# Nanobody mutations at an interface with 3-hydroxyacyl-[acyl-carrier-protein] dehydratase

The target is 3-hydroxyacyl-[acyl-carrier-protein] dehydratase from Eubacteriales: MLNKEQIMEILPHRPPMLLVDEILEMDEEHAVGTLHLTGDEFFFQGHFPGNPIMPAVFRLEALAQVGGVALLSIPEFKGKTAVYTGIDKAKFRAMAKPGDTLRLEVRFVKRRGPMAVAEGVAWVGDQKAAEAEIKCMVIMD

The starting nanobody, numbered sequentially along its chain, is: EVQLVESGGGLVQAGGSLRLSCVASGIIVELRAIAWYRQPPGNERDWVATIWADIINYADSVKGRFTVSRDNAKNTLYLQMNSLEPEDTATYYCWDFYDDIWGQGTLVTVSS

Structure prediction before any mutation:
């Protein structure tokens, strides 16, 4: 289990772009994290006036940060940067709003050196607020 | 349908050079993440280098000796291998990350 301070030791992300609050569990093949939405997050500004809804793309970003913690915890990737190379099969079946807690589940389906593919699902209760296949690469310098 | 065809492998003396080609069809290599891997005899495939957009990543074991380049007019990726060592002996593959397609490979043998 990792708190936000420990996550920042692994990820280069910082507020306001650091979204994930906790990592509940992880290994080299999967990770589970959480994000509680207070309503004060920057992405609610203007989205939408009087009707705050978390933009769908930030739900995907939160999934990628959870996957990034697991990926960059691998010793050969420690201190590196992971970048998207593609996002496939994205679907959004529920909204995420202030007061909701997202459960962010990521499973690596393929990793070949610095190249990785993960499947992610973001849950609000029992509904999928996001799911996607995320392709990424670690920049190895 | 996507196809990748490697060529240019062969027998070379230690300290020598060799240029591998990966000719692609069904994709445009400039728009892809394409990587070179190698499989030493009796071992798993090891990552060698990746080209994606304007980024070229190299494995530490080949930095300074191997260079990836791209000829977009020929839809071809190259691996220039210099200062070859016996440890570089392997079957070399190119791989399209987006479609998970491998070529058939080209054998490089580096002798003492």
């Amino acid at each position: 289990m990792l708190n936000k301070e420990q996550i920042m030791e692994i990820l280069p992300h910082r507020p306001p772009m650091l979204l994930v609050d906790e990592i509940l569990e992880m290994d080299e093949e999967h990770a589970v994290g959480t994000l509680h939405l207070t309503g004060d997050e920057f992405f609610f500004q203007g989205h939408f006036p009087g009707n705050p809804i978390m933009p769908a793309v930030f739900r995907l970003e939160a999934l990628a940060q959870v996957g990034g913690v697991a990926l960059l915890s691998i010793p050969e990737f420690k201190g590196k940067t992971a970048v998207y190379t593609g996002i496939d099969k994205a679907k959004f079946r529920a909204m995420a709003k202030p007061g909701d807690t997202l459960r962010l589940e990521v499973r690596f389906v393929k990793r070949r050196g610095p190249m990785a593919v993960a499947e992610g699902v973001a849950w609000v209760g029992d509904q999928k607020a996001a799911e996607a296949e995320i392709k990424c690469m670690v920049i190895m310098d | 349908e996507v196809q990748l065809v490697e060529s240019g492998g062969g027998l070379v003396q230690a300290g020598g050079s060799l240029r591998l080609s990966c000719v692609a069809s069904g994709i445009i290599v400039e728009l892809r993440a394409i990587a070179w891997y190698r499989q030493p005899p009796g071992n798993e495939r090891d990552w060698v280098a990746t080209i994606w957009a304007d980024i070229i990543n190299y494995a530490d074991s080949v930095k300074g000796r191997f260079t990836v380049s791209r000829d977009n007019a020929k839809n071809t990726l190259y691996l220039q291998m210099n200062s070859l060592e016996p440890e570089d002996t392997a079957t070399y593959y190119c791989w399209d990350f987006y479609d998970d397609i491998w070529g058939q490979g080209t054998l490089v043998t580096v002798s003492s």

All structures and binding outcomes here are computed predictions, not experimental measurements.

## Trial 1: Tyr98Phe + Asp100Ser

Tyr98Phe + Asp100Ser, in the binder's CDR3, is predicted to impair binding severely. Originally, Tyr98 hydrogen-bonds to the backbone of target Thr85, while Asp100 forms salt bridges with target Lys110 and Arg112. The mutations remove the hydroxyl and the negative charge. Either loss could matter, but the complex cannot be modelled reliably.

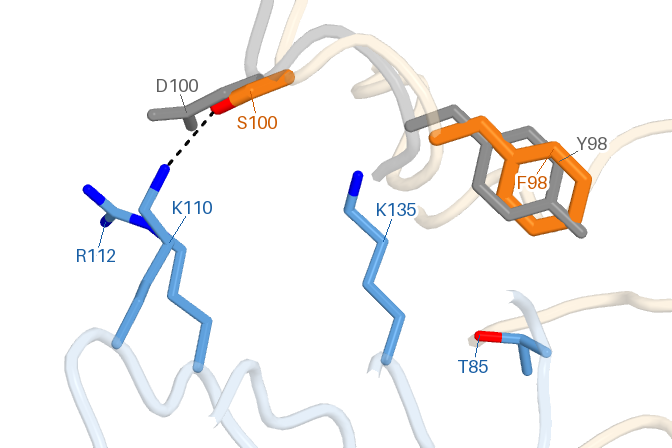
Tyr98Phe + Asp100Ser, with old side chains gray, new ones orange, and target Thr85, Lys110, Arg112 and Lys135 blue. These views use one predicted model apiece and draw its polar contacts as dashes; the text follows the consensus of the predictions, so the two can differ.

## Trial 2: Tyr98Val

Tyr98Val alone, again in the starting design, is expected to reduce affinity greatly. No dependable binding geometry emerges. Valine is probably too short to reproduce tyrosine's packing against the target strand residues Thr85 and Lys135, and its side chain cannot hydrogen-bond.

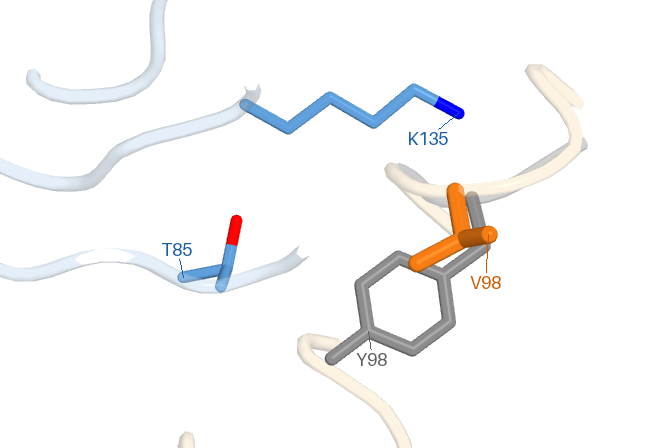
Tyr98Val beside target Thr85 and Lys135.

## Trial 3: Phe97Trp + Tyr98Lys

Phe97Trp + Tyr98Lys is predicted to impair binding sharply, leaving the nanobody's placement uncertain. Binder Phe97 originally rests on target Met115, Ala116, Val117 and Lys135. Tryptophan may crowd this patch, or the new lysine may be repelled by target Lys135.

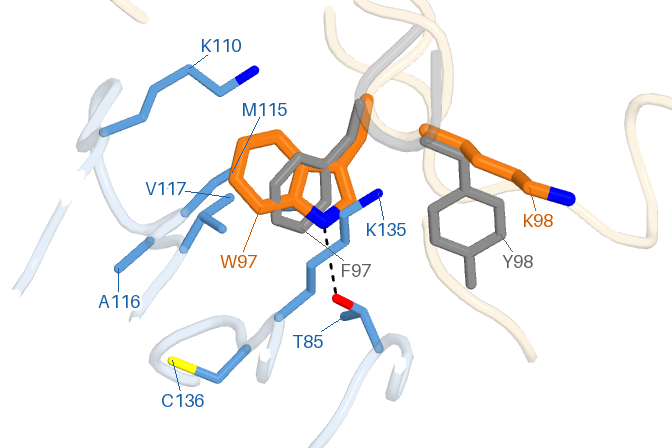
Phe97Trp + Tyr98Lys near target Thr85, Met115, Val117 and Lys135.

## Trial 4: Trp52Ser + Asn57Tyr

In CDR2, Trp52Ser + Asn57Tyr is expected to reduce affinity greatly. Binder Trp52 covers target Val83, Thr85 and Met137, and Asn57 hydrogen-bonds to the target backbone at Val138 and Met140. Serine may offer too little surface and tyrosine too much bulk, although no trustworthy structure shows this.

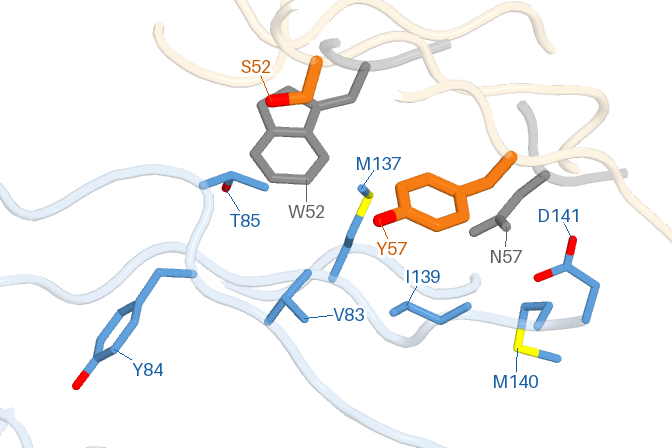
Trp52Ser + Asn57Tyr near target Val83, Thr85, Met137 and Met140.

## Trial 5: Trp52Phe + Ile56Leu

Trp52Phe + Ile56Leu, also in CDR2, is predicted to improve binding. The smaller ring gives up target Val83 but keeps Thr85 and Met137, and binder Ile55 now reaches Met137 too. Position 56 makes no persistent contact before or after. The loop may fit more closely, but neither mutation can be credited alone. Both are carried forward.

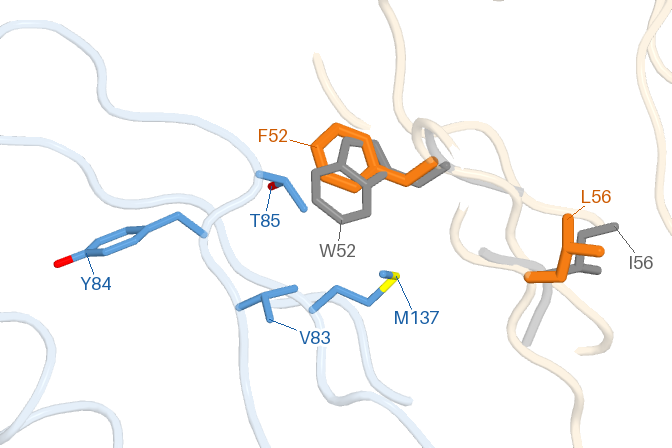
Trp52Phe + Ile56Leu with target Val83, Thr85 and Met137.

## Trial 6: Thr50Val + Asn57Ile

Relative to the best design so far, the CDR2 pair Thr50Val + Asn57Ile is expected to reduce affinity sharply. Val50 retains target Met115 but loses Met137. Ile57 lies against target Pro114, Met137 and Met140 without asparagine's hydrogen bonds to the backbone, suggesting that nonpolar contact is a poor substitute. Neither mutation is kept.

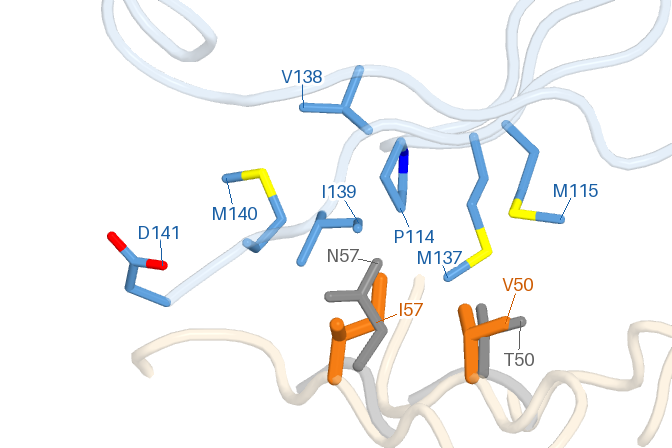
Thr50Val + Asn57Ile near target Pro114, Met115, Met137 and Met140.

## Trial 7: Asn57Lys + Tyr98Met

Asn57Lys + Tyr98Met is predicted to impair binding severely and is discarded. It replaces residues that hydrogen-bond to the target backbone from CDR2 and CDR3. Long, flexible side chains may anchor these loops poorly, but the modelled complex is too uncertain to tell.

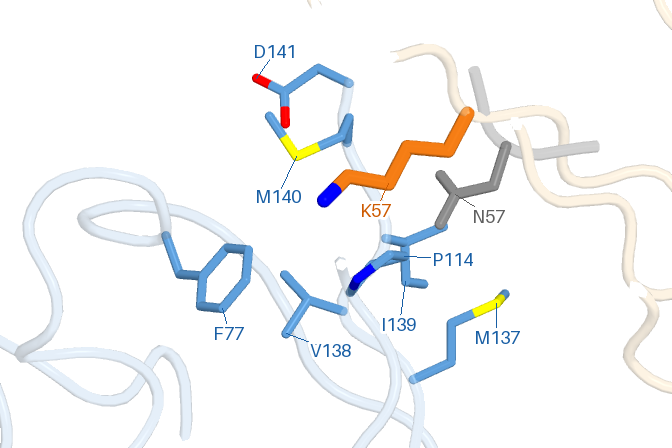
Asn57Lys near target Val138, Met140 and Asp141.

## Trial 8: Asn57Gln

Asn57Gln is expected to reduce affinity and is not retained. Glutamine preserves the hydrogen bonds to target Val138 and Met140, but binder positions 50 and 57 lose contact with target Met137. The extra methylene may shift CDR2, outweighing new contacts from binder Trp47 to target Gly113 and binder Trp95 to target Lys110.

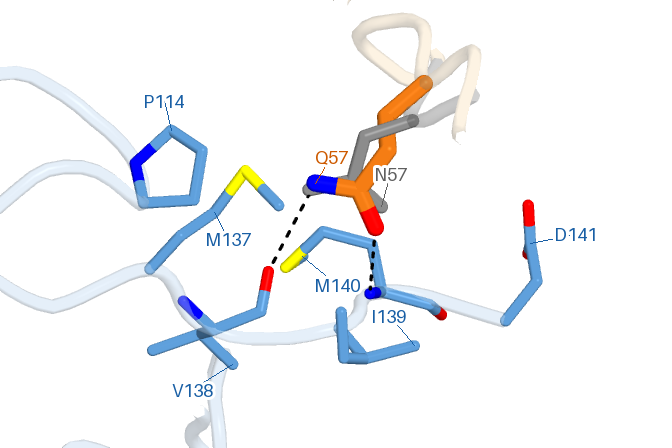
Asn57Gln beside target Met137, Val138 and Met140.

## Trial 9: Leu31Asp + Asn57Asp

Leu31Asp + Asn57Asp leaves predicted binding essentially unchanged and is not kept. Position 31, in CDR1, has no stable target contact in either form. Asp57 bonds to the backbone of target Met140 and Asp141, releasing Val138 and Met137. Its charge lies close to that of Asp141, a likely penalty that added CDR3 packing on target Lys110 and Cys136 may offset.

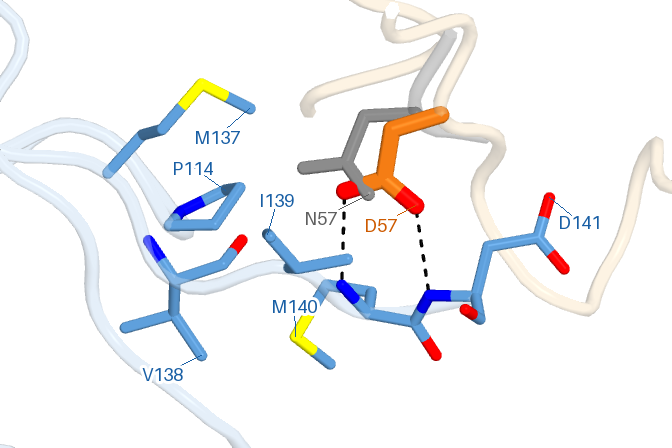
Asn57Asp beside target Ile139, Met140 and Asp141.

## Trial 10: Tyr58Arg

The CDR2 mutation Tyr58Arg is expected to enhance affinity. Tyrosine only grazes target Met140, whereas Arg58 engages the target's terminal Asp141 through packing, a salt bridge and a backbone hydrogen bond. Binder Asn57 also gains a bond to the Asp141 backbone. Complementary charge plausibly secures this end of the target, and Arg58 joins the best design so far.

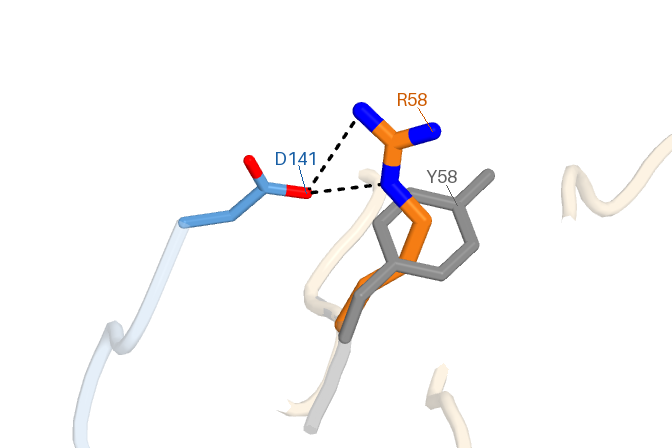
Tyr58Arg beside target Asp141.

## Trial 11: Tyr98Asn + Asp100Trp

Tyr98Asn + Asp100Trp is predicted to impair binding and is dropped. Asn98 loses target Thr85, which binder Ala33 now touches, and makes a backbone hydrogen bond to target Lys135. Trp100 exchanges the salt bridges for packing along target Lys110, Arg111 and Arg112. These new contacts seem to compensate only partly.

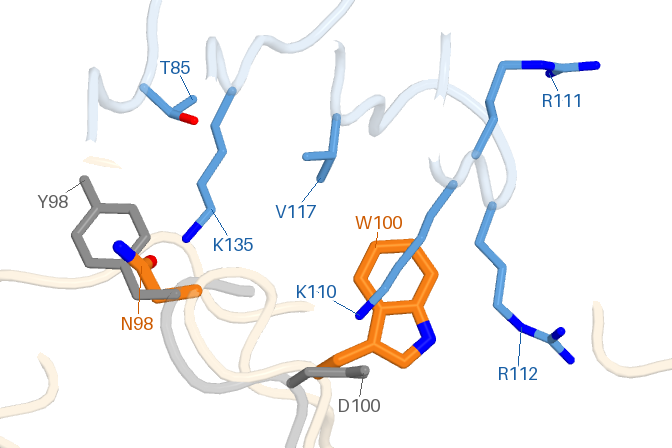
Tyr98Asn + Asp100Trp near target Thr85, Lys110, Arg112 and Lys135.

## Trial 12: Arg58Tyr + Tyr98His

Arg58Tyr + Tyr98His is expected to reduce affinity, so Arg58 and Tyr98 stay. CDR2 loses its hold on target Asp141 and some packing on Met137. His98 still touches target Thr85 but lacks the hydrogen bond and the Lys135 contact. Undoing trial 10 could account for the decline, leaving histidine's own effect unresolved.

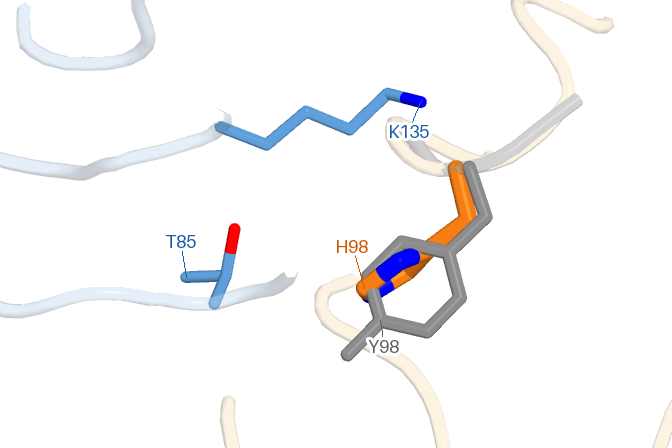
Tyr98His beside target Thr85 and Lys135.

## Trial 13: Asp100Gln

On its own, Asp100Gln is predicted to impair binding severely and is rejected. Glutamine touches and hydrogen-bonds to target Lys110, but the salt bridges with Lys110 and Arg112 disappear. Binder Asn57 also loses target Met137. A neutral amide apparently cannot replace a negative charge at this basic patch.

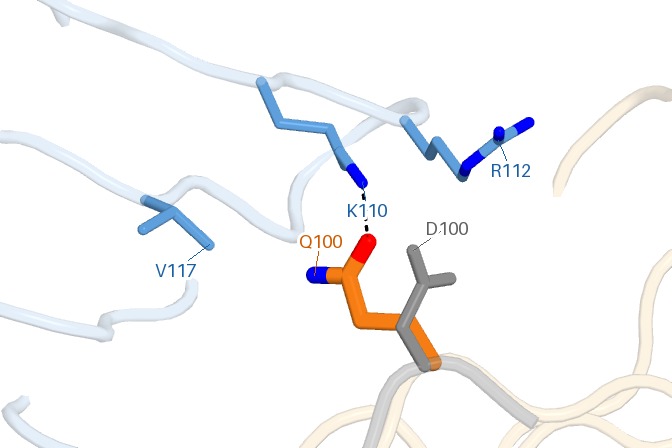
Asp100Gln near target Lys110, Arg112 and Val117.

## Trial 14: Ile55Leu

With Ile55Leu in CDR2, expected affinity is about the same. Leucine maintains contact with target Met137 and adds Ile139, suggesting that either aliphatic shape suits this nonpolar surface. The best design so far keeps Ile55.

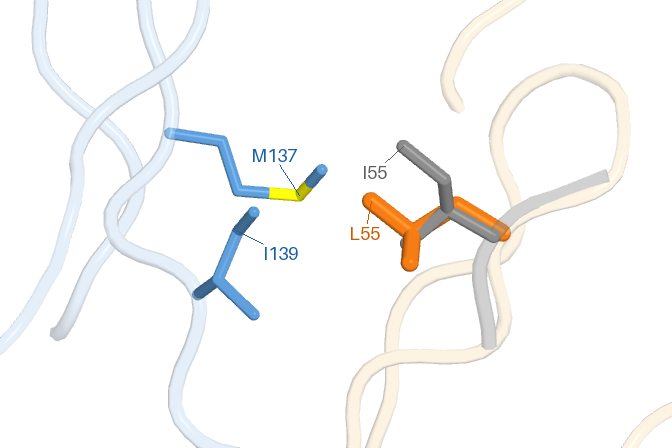
Ile55Leu beside target Met137 and Ile139.

## Trial 15: Phe52Thr + Trp95Asp

Phe52Thr + Trp95Asp is expected to reduce affinity greatly and is discarded. Thr52 scarcely reaches target Thr85 and Met137. In CDR3, Asp95 forms a salt bridge with target Arg112 but forfeits tryptophan's packing on Lys110, Arg112 and Met115. Binder Phe97 shifts toward target Lys110 and Arg111, and Tyr98 loses its hydrogen bond. The added charge pair apparently cannot repay the lost aromatic surfaces.

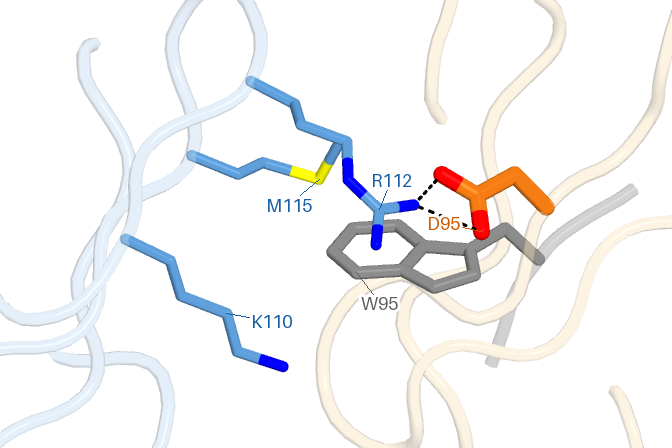
Trp95Asp near target Lys110, Arg112 and Met115.

## Trial 16: Phe97Gly + Tyr98Ile

Phe97Gly + Tyr98Ile is predicted to impair binding sharply and is not kept. No convincing bound arrangement results. Glycine removes the side chain that covers the patch around target Met115 and may loosen CDR3, while isoleucine probably shares valine's shortcomings beside target Thr85.

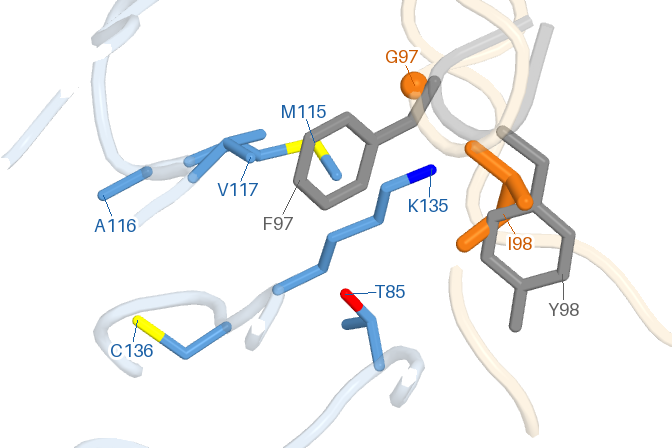
Phe97Gly + Tyr98Ile near target Thr85, Met115, Val117 and Lys135.

## Trial 17: Ile28Ala

Ile28Ala has no appreciable effect on predicted binding and is not carried forward. Neither residue at this CDR1 position contacts the target consistently, which probably explains the tolerance.

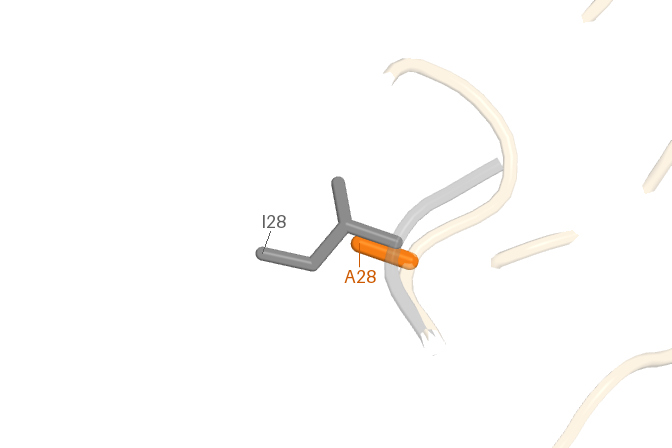
Ile28Ala, with no target residue near enough to show.

## Trial 18: Ala33Val + Phe97Met

Ala33Val + Phe97Met is expected to enhance affinity, and both mutations are kept. In CDR1, Val33 reaches target Thr85, where alanine has no steady contact. Met97 retains target Met115 and Lys135 but relinquishes Thr85, Ala116 and Val117. Valine may take over at Thr85 while flexible methionine adapts to the remaining space, although their contributions are not separated.

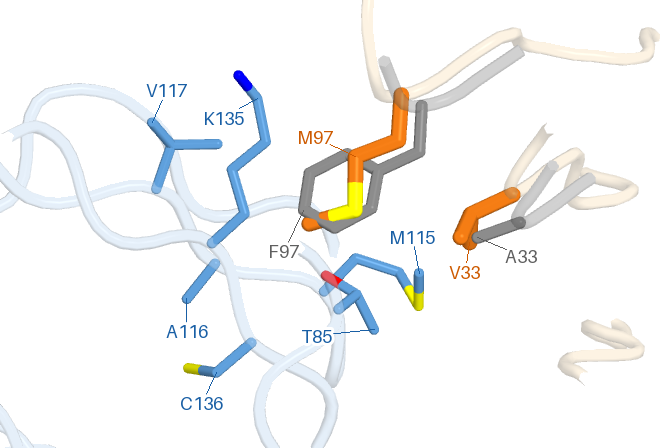
Ala33Val + Phe97Met near target Thr85, Met115 and Lys135.

## Ala33Val + Trp52Phe + Ile56Leu + Tyr58Arg + Phe97Met

Together, these mutations give the best design overall and are predicted to improve binding greatly over the start, with a confidently modelled interface.

Its sequence is: EVQLVESGGGLVQAGGSLRLSCVASGIIVELRVIAWYRQPPGNERDWVATIFADILNRADSVKGRFTVSRDNAKNTLYLQMNSLEPEDTATYYCWDMYDDIWGQGTLVTVSS

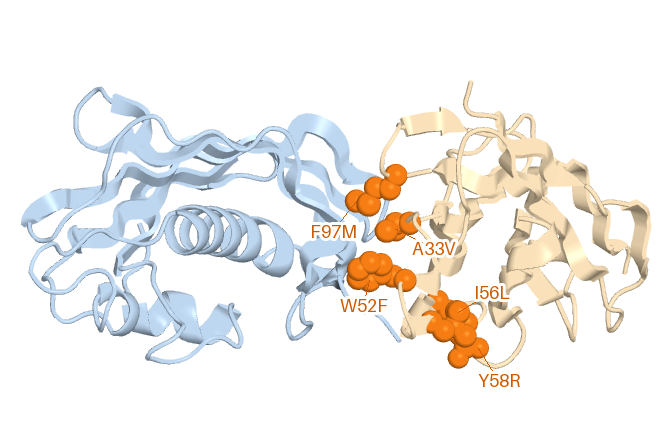
The final complex, with the target pale blue, the binder pale orange and the mutated side chains as orange spheres.

The predictions favor a binder that combines nonpolar packing with complementary charge. Binder Val33, Thr50, Phe52, Trp95 and Met97 cover the strand surface around target Thr85, Met115 and Met137. Maximum bulk appears unnecessary, since phenylalanine serves at 52 and methionine at 97. An acidic residue at binder position 100 suits target Lys110 and Arg112, and arginine at 58 suits target Asp141.

Hydrogen bonds to the target backbone are also favored, from tyrosine at binder position 98 and a short polar residue at 57, either asparagine or possibly aspartate. The framework adds contacts that no trial tests: Tyr37 and Trp102 meet target Arg112, Trp47 meets target Pro114 and Met140, and Lys63 meets target Met140 and Asp141.

Single mutations argue against lengthening Asn57, replacing Asp100 with a neutral amide, or putting a small aliphatic residue at 98. Paired mutations suggest, less directly, avoiding small side chains at binder positions 52, 95 and 97.